# Shaping a minibinder against a bacterial UspA domain

A histidine sits at the very end of our target's chain, just beyond a strand lined with hydrophobic side chains. The target is a bacterial UspA domain-containing protein, and facing it is an 80-residue minibinder.

Target sequence: MRILVGVDGSDPAQRAARHAFALASRLADSVTLVHVLPPPPVLSEPAVVPNMAELERHVYESGKAILDKLAGEGRAKGVQVETQILSGPAAEVLAEAARADDVEMVTVGSRGRTLVGSILLGGTSHRLVHICKKPVLIVH

Starting binder: MSKQERILNAVTETFKEFGDEQAILVFYPEGSDDKFMFIITPKKVKLYIIDEDEEVQEEIEATEEEFIEVLKAFRFESHQ

Folding the sequences together gives this model.
């Protein structure tokens, strides 16, 4: 069994990953860190976008660096850590990845906060809670 | 001990070790569009039972042990 973590390089995502590393010792065999790349820009007019291939490479390499750093932290704690880069709308990509039978739960960071008498989540975490059917942990 | 019971226990213990803010743990009862949303702080755990329109149906504050008993009363989706 594995715990999925959505990571975007933010402080809440780092806290979410650290919680998942600690939870793995109690609940799972491993952690999979998932970074979701934004979809490519869509241009409504025919235009030359200079250095598009360079931009795409930079975005991929930046995502890989985020994953490699957090994976190193988890492995230093004795956790089995895998990394994965996916592309698309973050909540939908994470919810689909969570459908795998060996996924125990999903963990994400959020900058949102709970208000008295109502629950307010950030956009990705709010959407994920709505569509995911595996347990979701949101770390602020 | 069920999966959800193990997860709730593990999250509450882990949160104490890191603890300064809040975490939200969400479970999905089988046969319902309701969600169980646990709000976990260093001092307390609250449960909100929330329908598909995000309206709060129940608000419960209890001990972890009492919430373990609540989870025993429900079935949760194993996913497809």
């Amino acid at each position: 069994m594995r715990i999925l973590v959505g990571v975007d390089g933010s402080d809440p995502a780092q806290r979410a990953a650290r919680h998942a590393f600690a939870l793995a010792s109690r609940l799972a065999d491993s952690v999979t860190l998932v970074h979701v790349l934004p979809p490519p820009p869509v241009l409504s007019e025919p235009a030359v976008v200079p250095n598009m291939a360079e931009l795409e490479r930079h975005v991929y390499e930046s995502g890989k660096a985020i994953l490699d750093k957090l994976a190193g932290e988890g492995r230093a704690k004795g956790v089995q850590v895998e990394t994965q880069i996916l592309s698309g709308p973050a909540a939908e990509v994470l919810a689909e990845a969570a459908r795998a039978d060996d996924v125990e739960m999903v963990t994400v960071g959020s900058r949102g906060r709970t208000l008295v008498g109502s629950i307010l989540l950030g956009g990705t975490s709010h959407r994920l809670v709505h569509i995911c059917k595996k347990p979701v942990l949101i770390v602020h | 001990m069920s999966k959800q019971e193990r997860i709730l226990n593990a999250v509450t213990e882990t949160f104490k070790e890191f603890g300064d803010e809040q975490a939200i743990l969400v479970f999905y009862p089988e046969g319902s569009d309701d969600k169980f949303m646990f709000i976990i702080t260093p001092k307390k755990v609250k449960l909100y039972i929330i329908d598909e329109d995000e309206e709060v149906q129940e608000e419960i504050e209890a001990t972890e042990e009492e919430f373990i008993e609540v989870l025993k009363a429900f079935r949760f989706e194993s996913h497809q």

That histidine is His140. The binder's first strand pairs with target Val136 and Ile138 just before it, while the binder's first helix lies across the target helix running through His19 and Leu27.

Every structure and binding effect here is a computed estimate that experiments would have to confirm. Mutations are always in the binder, and each mutant is built from and compared with the incumbent, the best design so far.

## 1. A10Q, Y28W and H79Y

Together, A10Q, Y28W and H79Y give a large predicted loss. The binder's loop residue Tyr28 hydrogen-bonds to the target backbone at Val129 and Cys132, whereas tryptophan lacks the hydroxyl and only rests against target Lys133. Binder position 79 also lets go of target Lys134, while Gln10 keeps the alanine's contacts. The lost hydrogen bonds are a plausible cause.

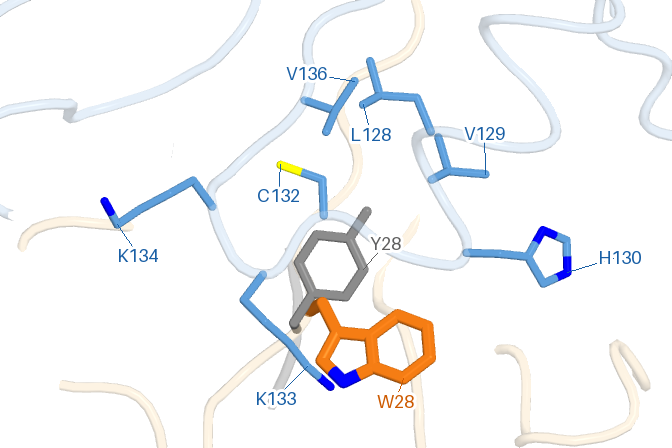
Y28W near target Val129, Cys132 and Lys133, with the old side chain gray, the new one orange and target residues blue. Only one of the repeated predictions is pictured each time, with dashes for its possible hydrogen bonds; the discussion ignores those that don't recur across predictions.

## 2. I7V and E52D

The pair I7V and E52D is computed to be unfavorable. From the binder's first helix, Ile7 reaches target Leu27, Met105 and Pro135. The shorter valine meets only Glu104 and Met105, so it probably underfills this hydrophobic patch. Binder position 52, in a loop, has little contact to lose.

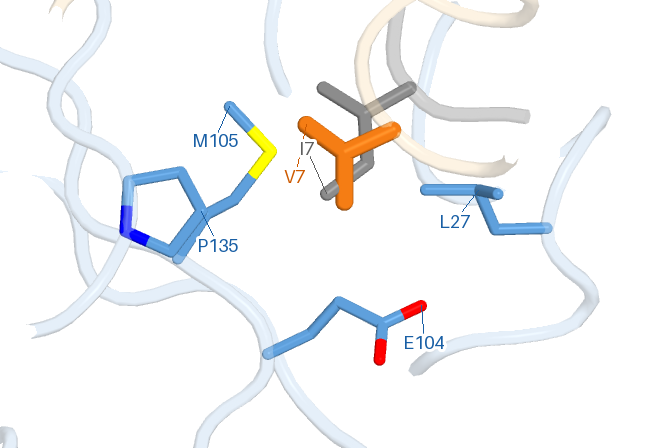
I7V beside target Leu27, Glu104, Met105 and Pro135.

## 3. K3R, Q22E and H79A

Combining K3R, Q22E and H79A is expected to hurt badly. Binder Lys3, early in the helix, hydrogen-bonds to the backbone of target Glu104 and leans on Pro135. Arginine trades these contacts for a salt bridge with Glu104. Binder Glu22 still bonds to target His140, but Ala79 loses target Lys134, so the blame may be shared.

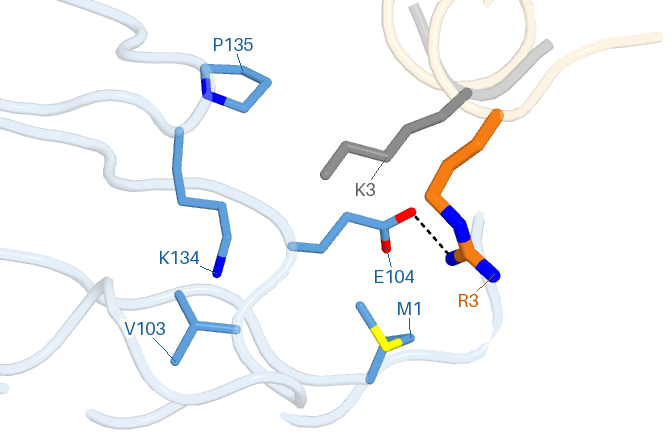
K3R with target Glu104, Lys134 and Pro135.

## 4. F18L, I24T and K43E

With F18L, I24T and K43E we get a predicted gain. On the binder's first strand, Thr24 preserves the pairing with target Ile138 and adds a hydrogen bond to His140, which isoleucine could only touch. Binder Leu18 retains just target His19 of the phenylalanine's partners, and Glu43 makes no lasting contact. The new bond may explain the gain, though no mutant isolates it. All three mutations enter the incumbent.

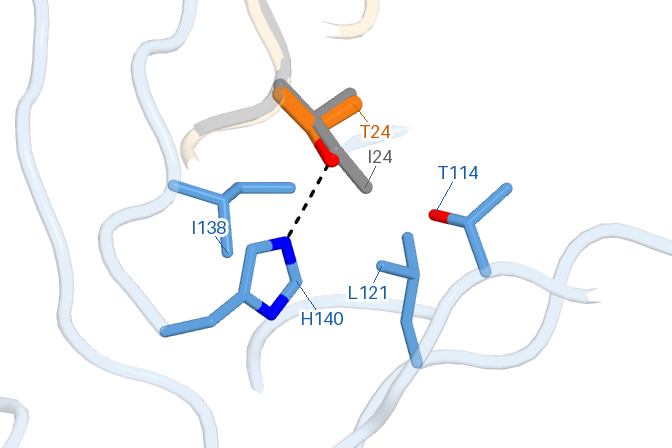
I24T beside target Ile138 and His140.

## 5. R6L and A23I

R6L with A23I is predicted to be deleterious. In the binder's helix, Leu6 gives up arginine's salt bridge to target Glu104 and merely grazes Leu27. On the strand, binder Ile23 gains contact with target Leu137 and Val139. Yet binder Lys3 and Tyr28 lose hydrogen bonds to the target backbone, so the added bulk may disturb the fit.

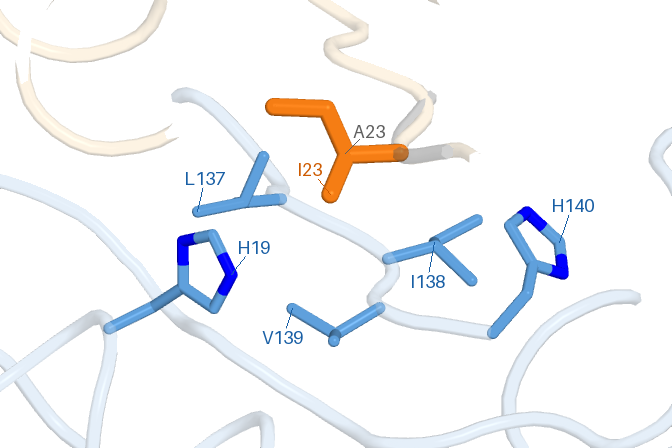
A23I facing target Leu137, Val139 and His140.

## 6. R6I, E17N and D20S

R6I, E17N and D20S are computed to be strongly unfavorable. Binder Ile6 touches target Glu104 with no charge to offer it. Binder Asn17 loses the salt bridge to target Arg26, Ser20 loses the hydrogen bond to target His19, and the whole binder shifts. Those acidic side chains may help hold it against the target helix.

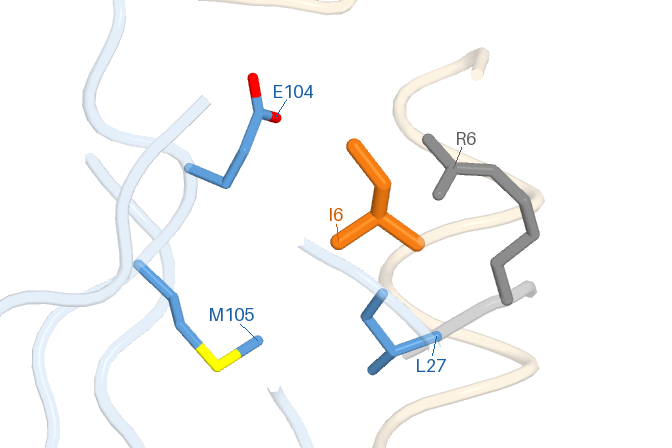
R6I near target Leu27, Glu104 and Met105.

## 7. K35R, I39E and I50V

The set K35R, I39E and I50V, all in the binder's sheet, is predicted to be neutral. Where lysine lay against target Val129, arginine hydrogen-bonds to the backbone of Val129 and His130. Binder Glu39 exchanges target Thr114 for Ser118 and Ile119, and Val50 finds target Val116. These contacts seem interchangeable, and the incumbent stays.

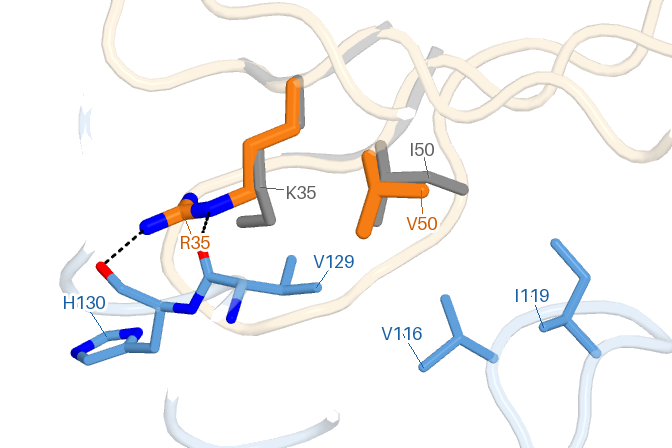
K35R and I50V with target Val116, Ile119, Val129 and His130.

## 8. Q22K, Y28L and E54D

A predicted loss follows Q22K, Y28L and E54D. Binder Leu28 cannot make tyrosine's hydrogen bonds and only skims the target around Val129 and Cys132. In other binder loops, Lys22 adds contact with target Ile119, and Asp54 adds a hydrogen bond to target His130. Apparently these additions do not make up for the tyrosine.

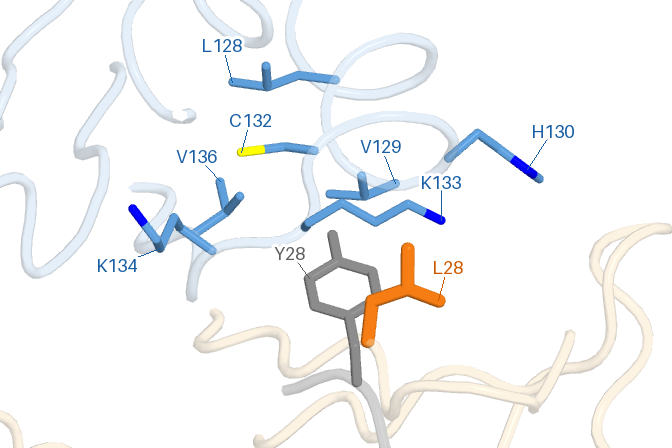
Y28L near target Val129, His130, Cys132 and Lys133.

## 9. Q22E and Y28P

Q22E plus Y28P is expected to hurt. Binder Glu22 picks up hydrogen bonds to target Thr114. Proline, however, touches only target Lys133 through Pro135, forfeiting tyrosine's bonds to Val129 and Cys132. Binder Lys3 loses its hold too, so a change in this loop may reach the helix.

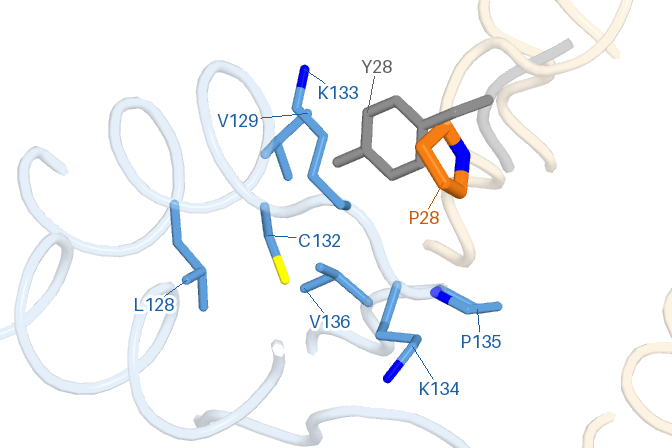
Y28P beside target Lys133, Lys134 and Pro135.

## 10. R6K and F36L

R6K and F36L are computed to be favorable. Binder Lys6 drops the salt bridge to target Glu104 and only brushes Leu27, while strand position 36 has no lasting target contact before or after. The contacts do not explain the gain, but they suggest that this salt bridge is dispensable. Both mutations join the incumbent.

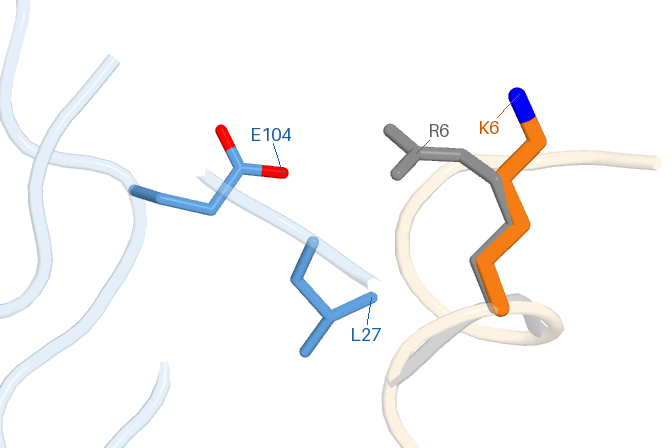
R6K near target Leu27 and Glu104.

## 11. T14V, Q22E and Y28P

For T14V, Q22E and Y28P, the result is a predicted loss. In the binder's helix, Val14 keeps threonine's partners and adds target His19, while Glu22 forms a salt bridge with target Arg113. But proline again removes the hydrogen bond to target Val129, and binder Lys3 loses its bond to target Glu104. Those losses probably outweigh the additions.

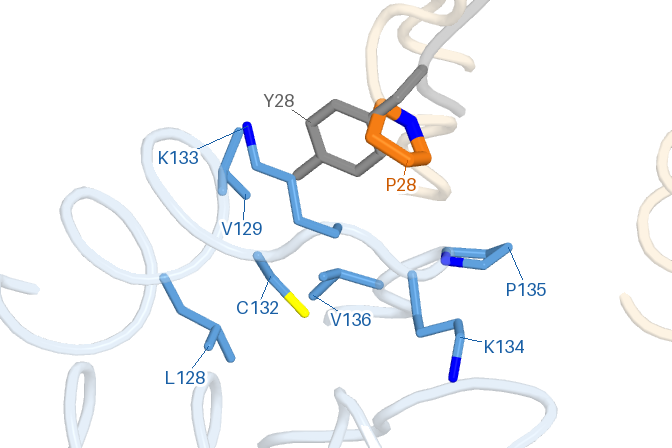
Y28P amid target Val129, Cys132, Lys133 and Pro135.

## 12. F27E and A73I

F27E with A73I is predicted to be strongly deleterious. Binder Phe27, on the first strand, lays its ring against target Pro135. Glutamate, a poor match for that nonpolar surface, loses the contact, and binder Lys3 disengages as well. Position 73, in the binder's second helix, has no lasting target contact, making F27E the likelier cause.

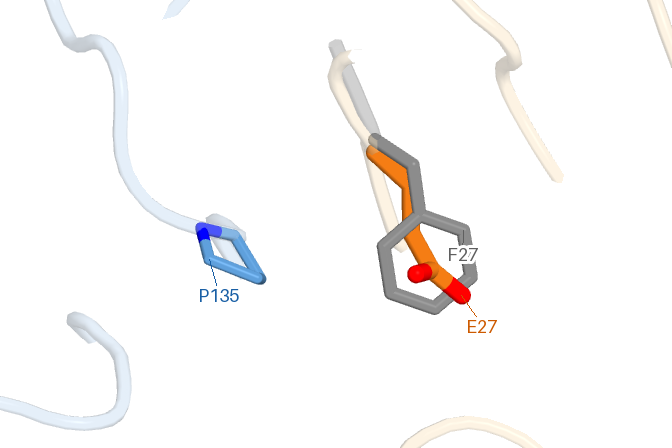
F27E beside target Pro135.

## 13. K3R, A10N and E13L

K3R, A10N and E13L come out as a predicted loss. Binder Arg3 again gains a salt bridge to target Glu104 at the expense of the backbone bond and Pro135. Further along the binder's helix, Leu13 touches target Arg26 but cannot pair with its charge as glutamate does, and Asn10 keeps alanine's partners. Either forfeited polar interaction could matter.

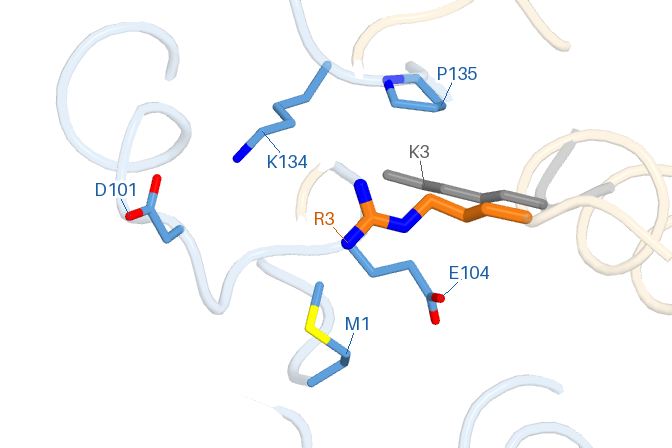
K3R near target Asp101, Glu104 and Pro135.

## 14. A73I and S78A

A73I and S78A are expected to make essentially no difference. Neither binder position holds a contact with the target, before or after, and the incumbent stays. Since A73I appears tolerated here, the case against F27E in mutant 12 grows stronger.

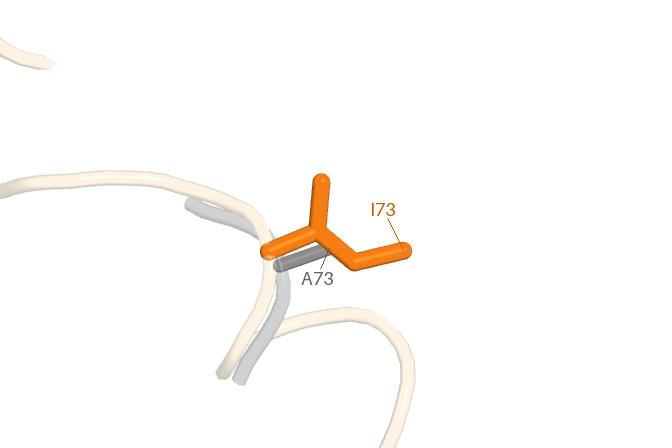
A73I, with no target residue close enough to be drawn.

## 15. E13F, F15I and F27L

The combination E13F, F15I and F27L is computed to be unfavorable. Binder Phe13 spreads along the target helix from His19 to Arg26 but sacrifices the salt bridge. Binder Ile15 loses target His19, while Leu27 still reaches target Pro135. The binder shifts position, perhaps to accommodate the new ring.

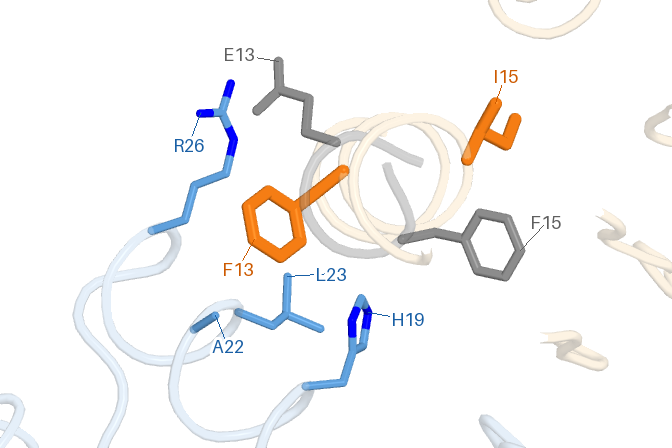
E13F and F15I with target His19, Ala22, Leu23 and Arg26.

## 16. F27E and Q57L

F27E, now with Q57L, is predicted to be deleterious. The glutamate scarcely reaches target Pro135, and binder Lys3 loses both that proline and its bond to target Glu104. Binder strand position 57 makes no lasting contact either way. Losing with different partner mutations suggests that position 27 needs a nonpolar side chain.

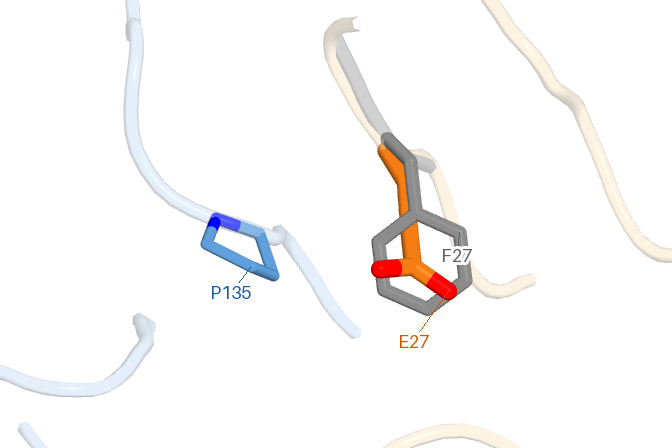
F27E near target Pro135.

## 17. V11Y, Y28M and V56N

V11Y, Y28M and V56N bring a large predicted loss. Binder Met28 lacks tyrosine's ring and hydroxyl and makes only glancing contact around target Val129. Binder Tyr11 meets target Leu23 and Leu137 as valine does, though its bulk may crowd them, and Asn56 has no lasting contact. Once more, a mutant lacking Tyr28 falls behind.

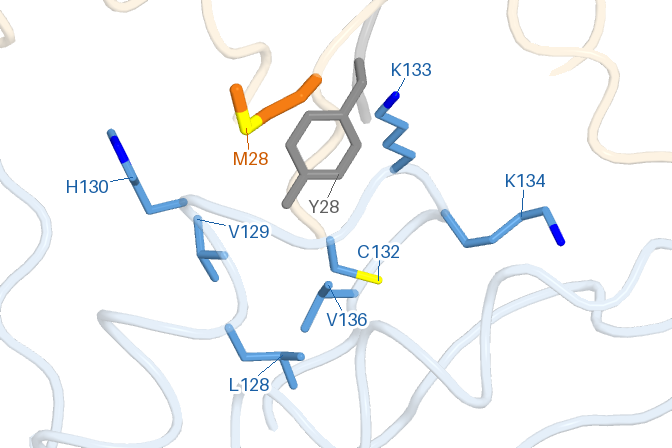
Y28M near target Val129, His130 and Cys132.

## 18. K6F and V26Y

K6F and V26Y are expected to hurt considerably. Binder Phe6 engages target Leu27, Glu104 and Met105, far more than lysine does. Binder Tyr26 keeps the strand pairing with target Val136 and adds Ile138. But the binder shifts and its Lys3 loses target Glu104, suggesting that the rings displace an existing fit.

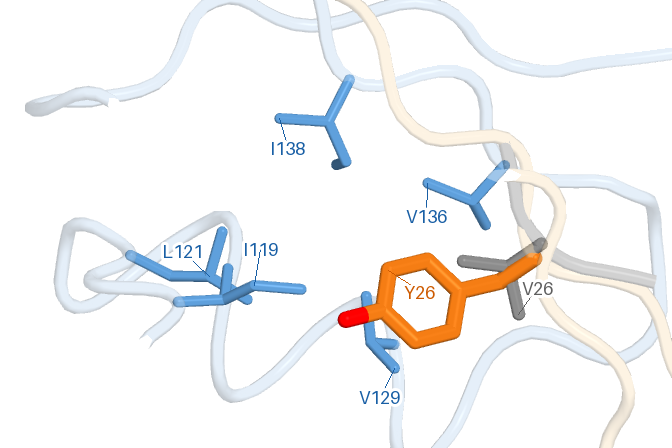
V26Y among target Val129, Val136 and Ile138.

## What this target wants

The best design is mutant 10, carrying R6K, F18L, I24T, F36L and K43E. It is a predicted gain over the start, with a confidently modelled interface.

Final binder: MSKQEKILNAVTETFKELGDEQATLVFYPEGSDDKLMFIITPEKVKLYIIDEDEEVQEEIEATEEEFIEVLKAFRFESHQ

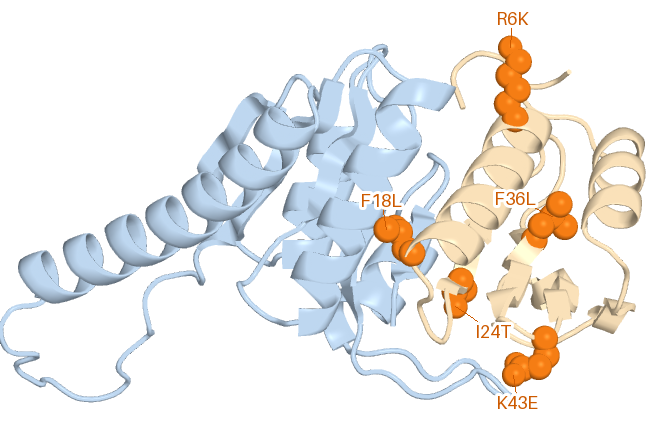
The final complex, with the target pale blue, the binder pale orange and side chains that differ from the start as orange spheres.

Because mutations come in groups, these preferences are inferences. The predictions favor a binder strand paired with target Val136 and Ile138, with threonine at binder position 24 to hydrogen-bond with target His140. They favor a nonpolar side chain at position 27 against target Pro135, and tyrosine at 28 to reach the backbone of target Val129.

Along the binder's helix, they favor Lys3 at the backbone of target Glu104, Ile7 in the patch formed by target Leu27, Met105 and Pro135, and compact residues at 10 and 11. Acidic side chains at binder positions 13, 17 and 20 suit target Arg26 and His19.

The predictions argue against replacing binder Tyr28, putting glutamate at 27 or arginine at 3, and placing hydrophobic residues at 6 or 13. Extra contacts appear to be worth little when they cost the backbone hydrogen bonds that seat the binder.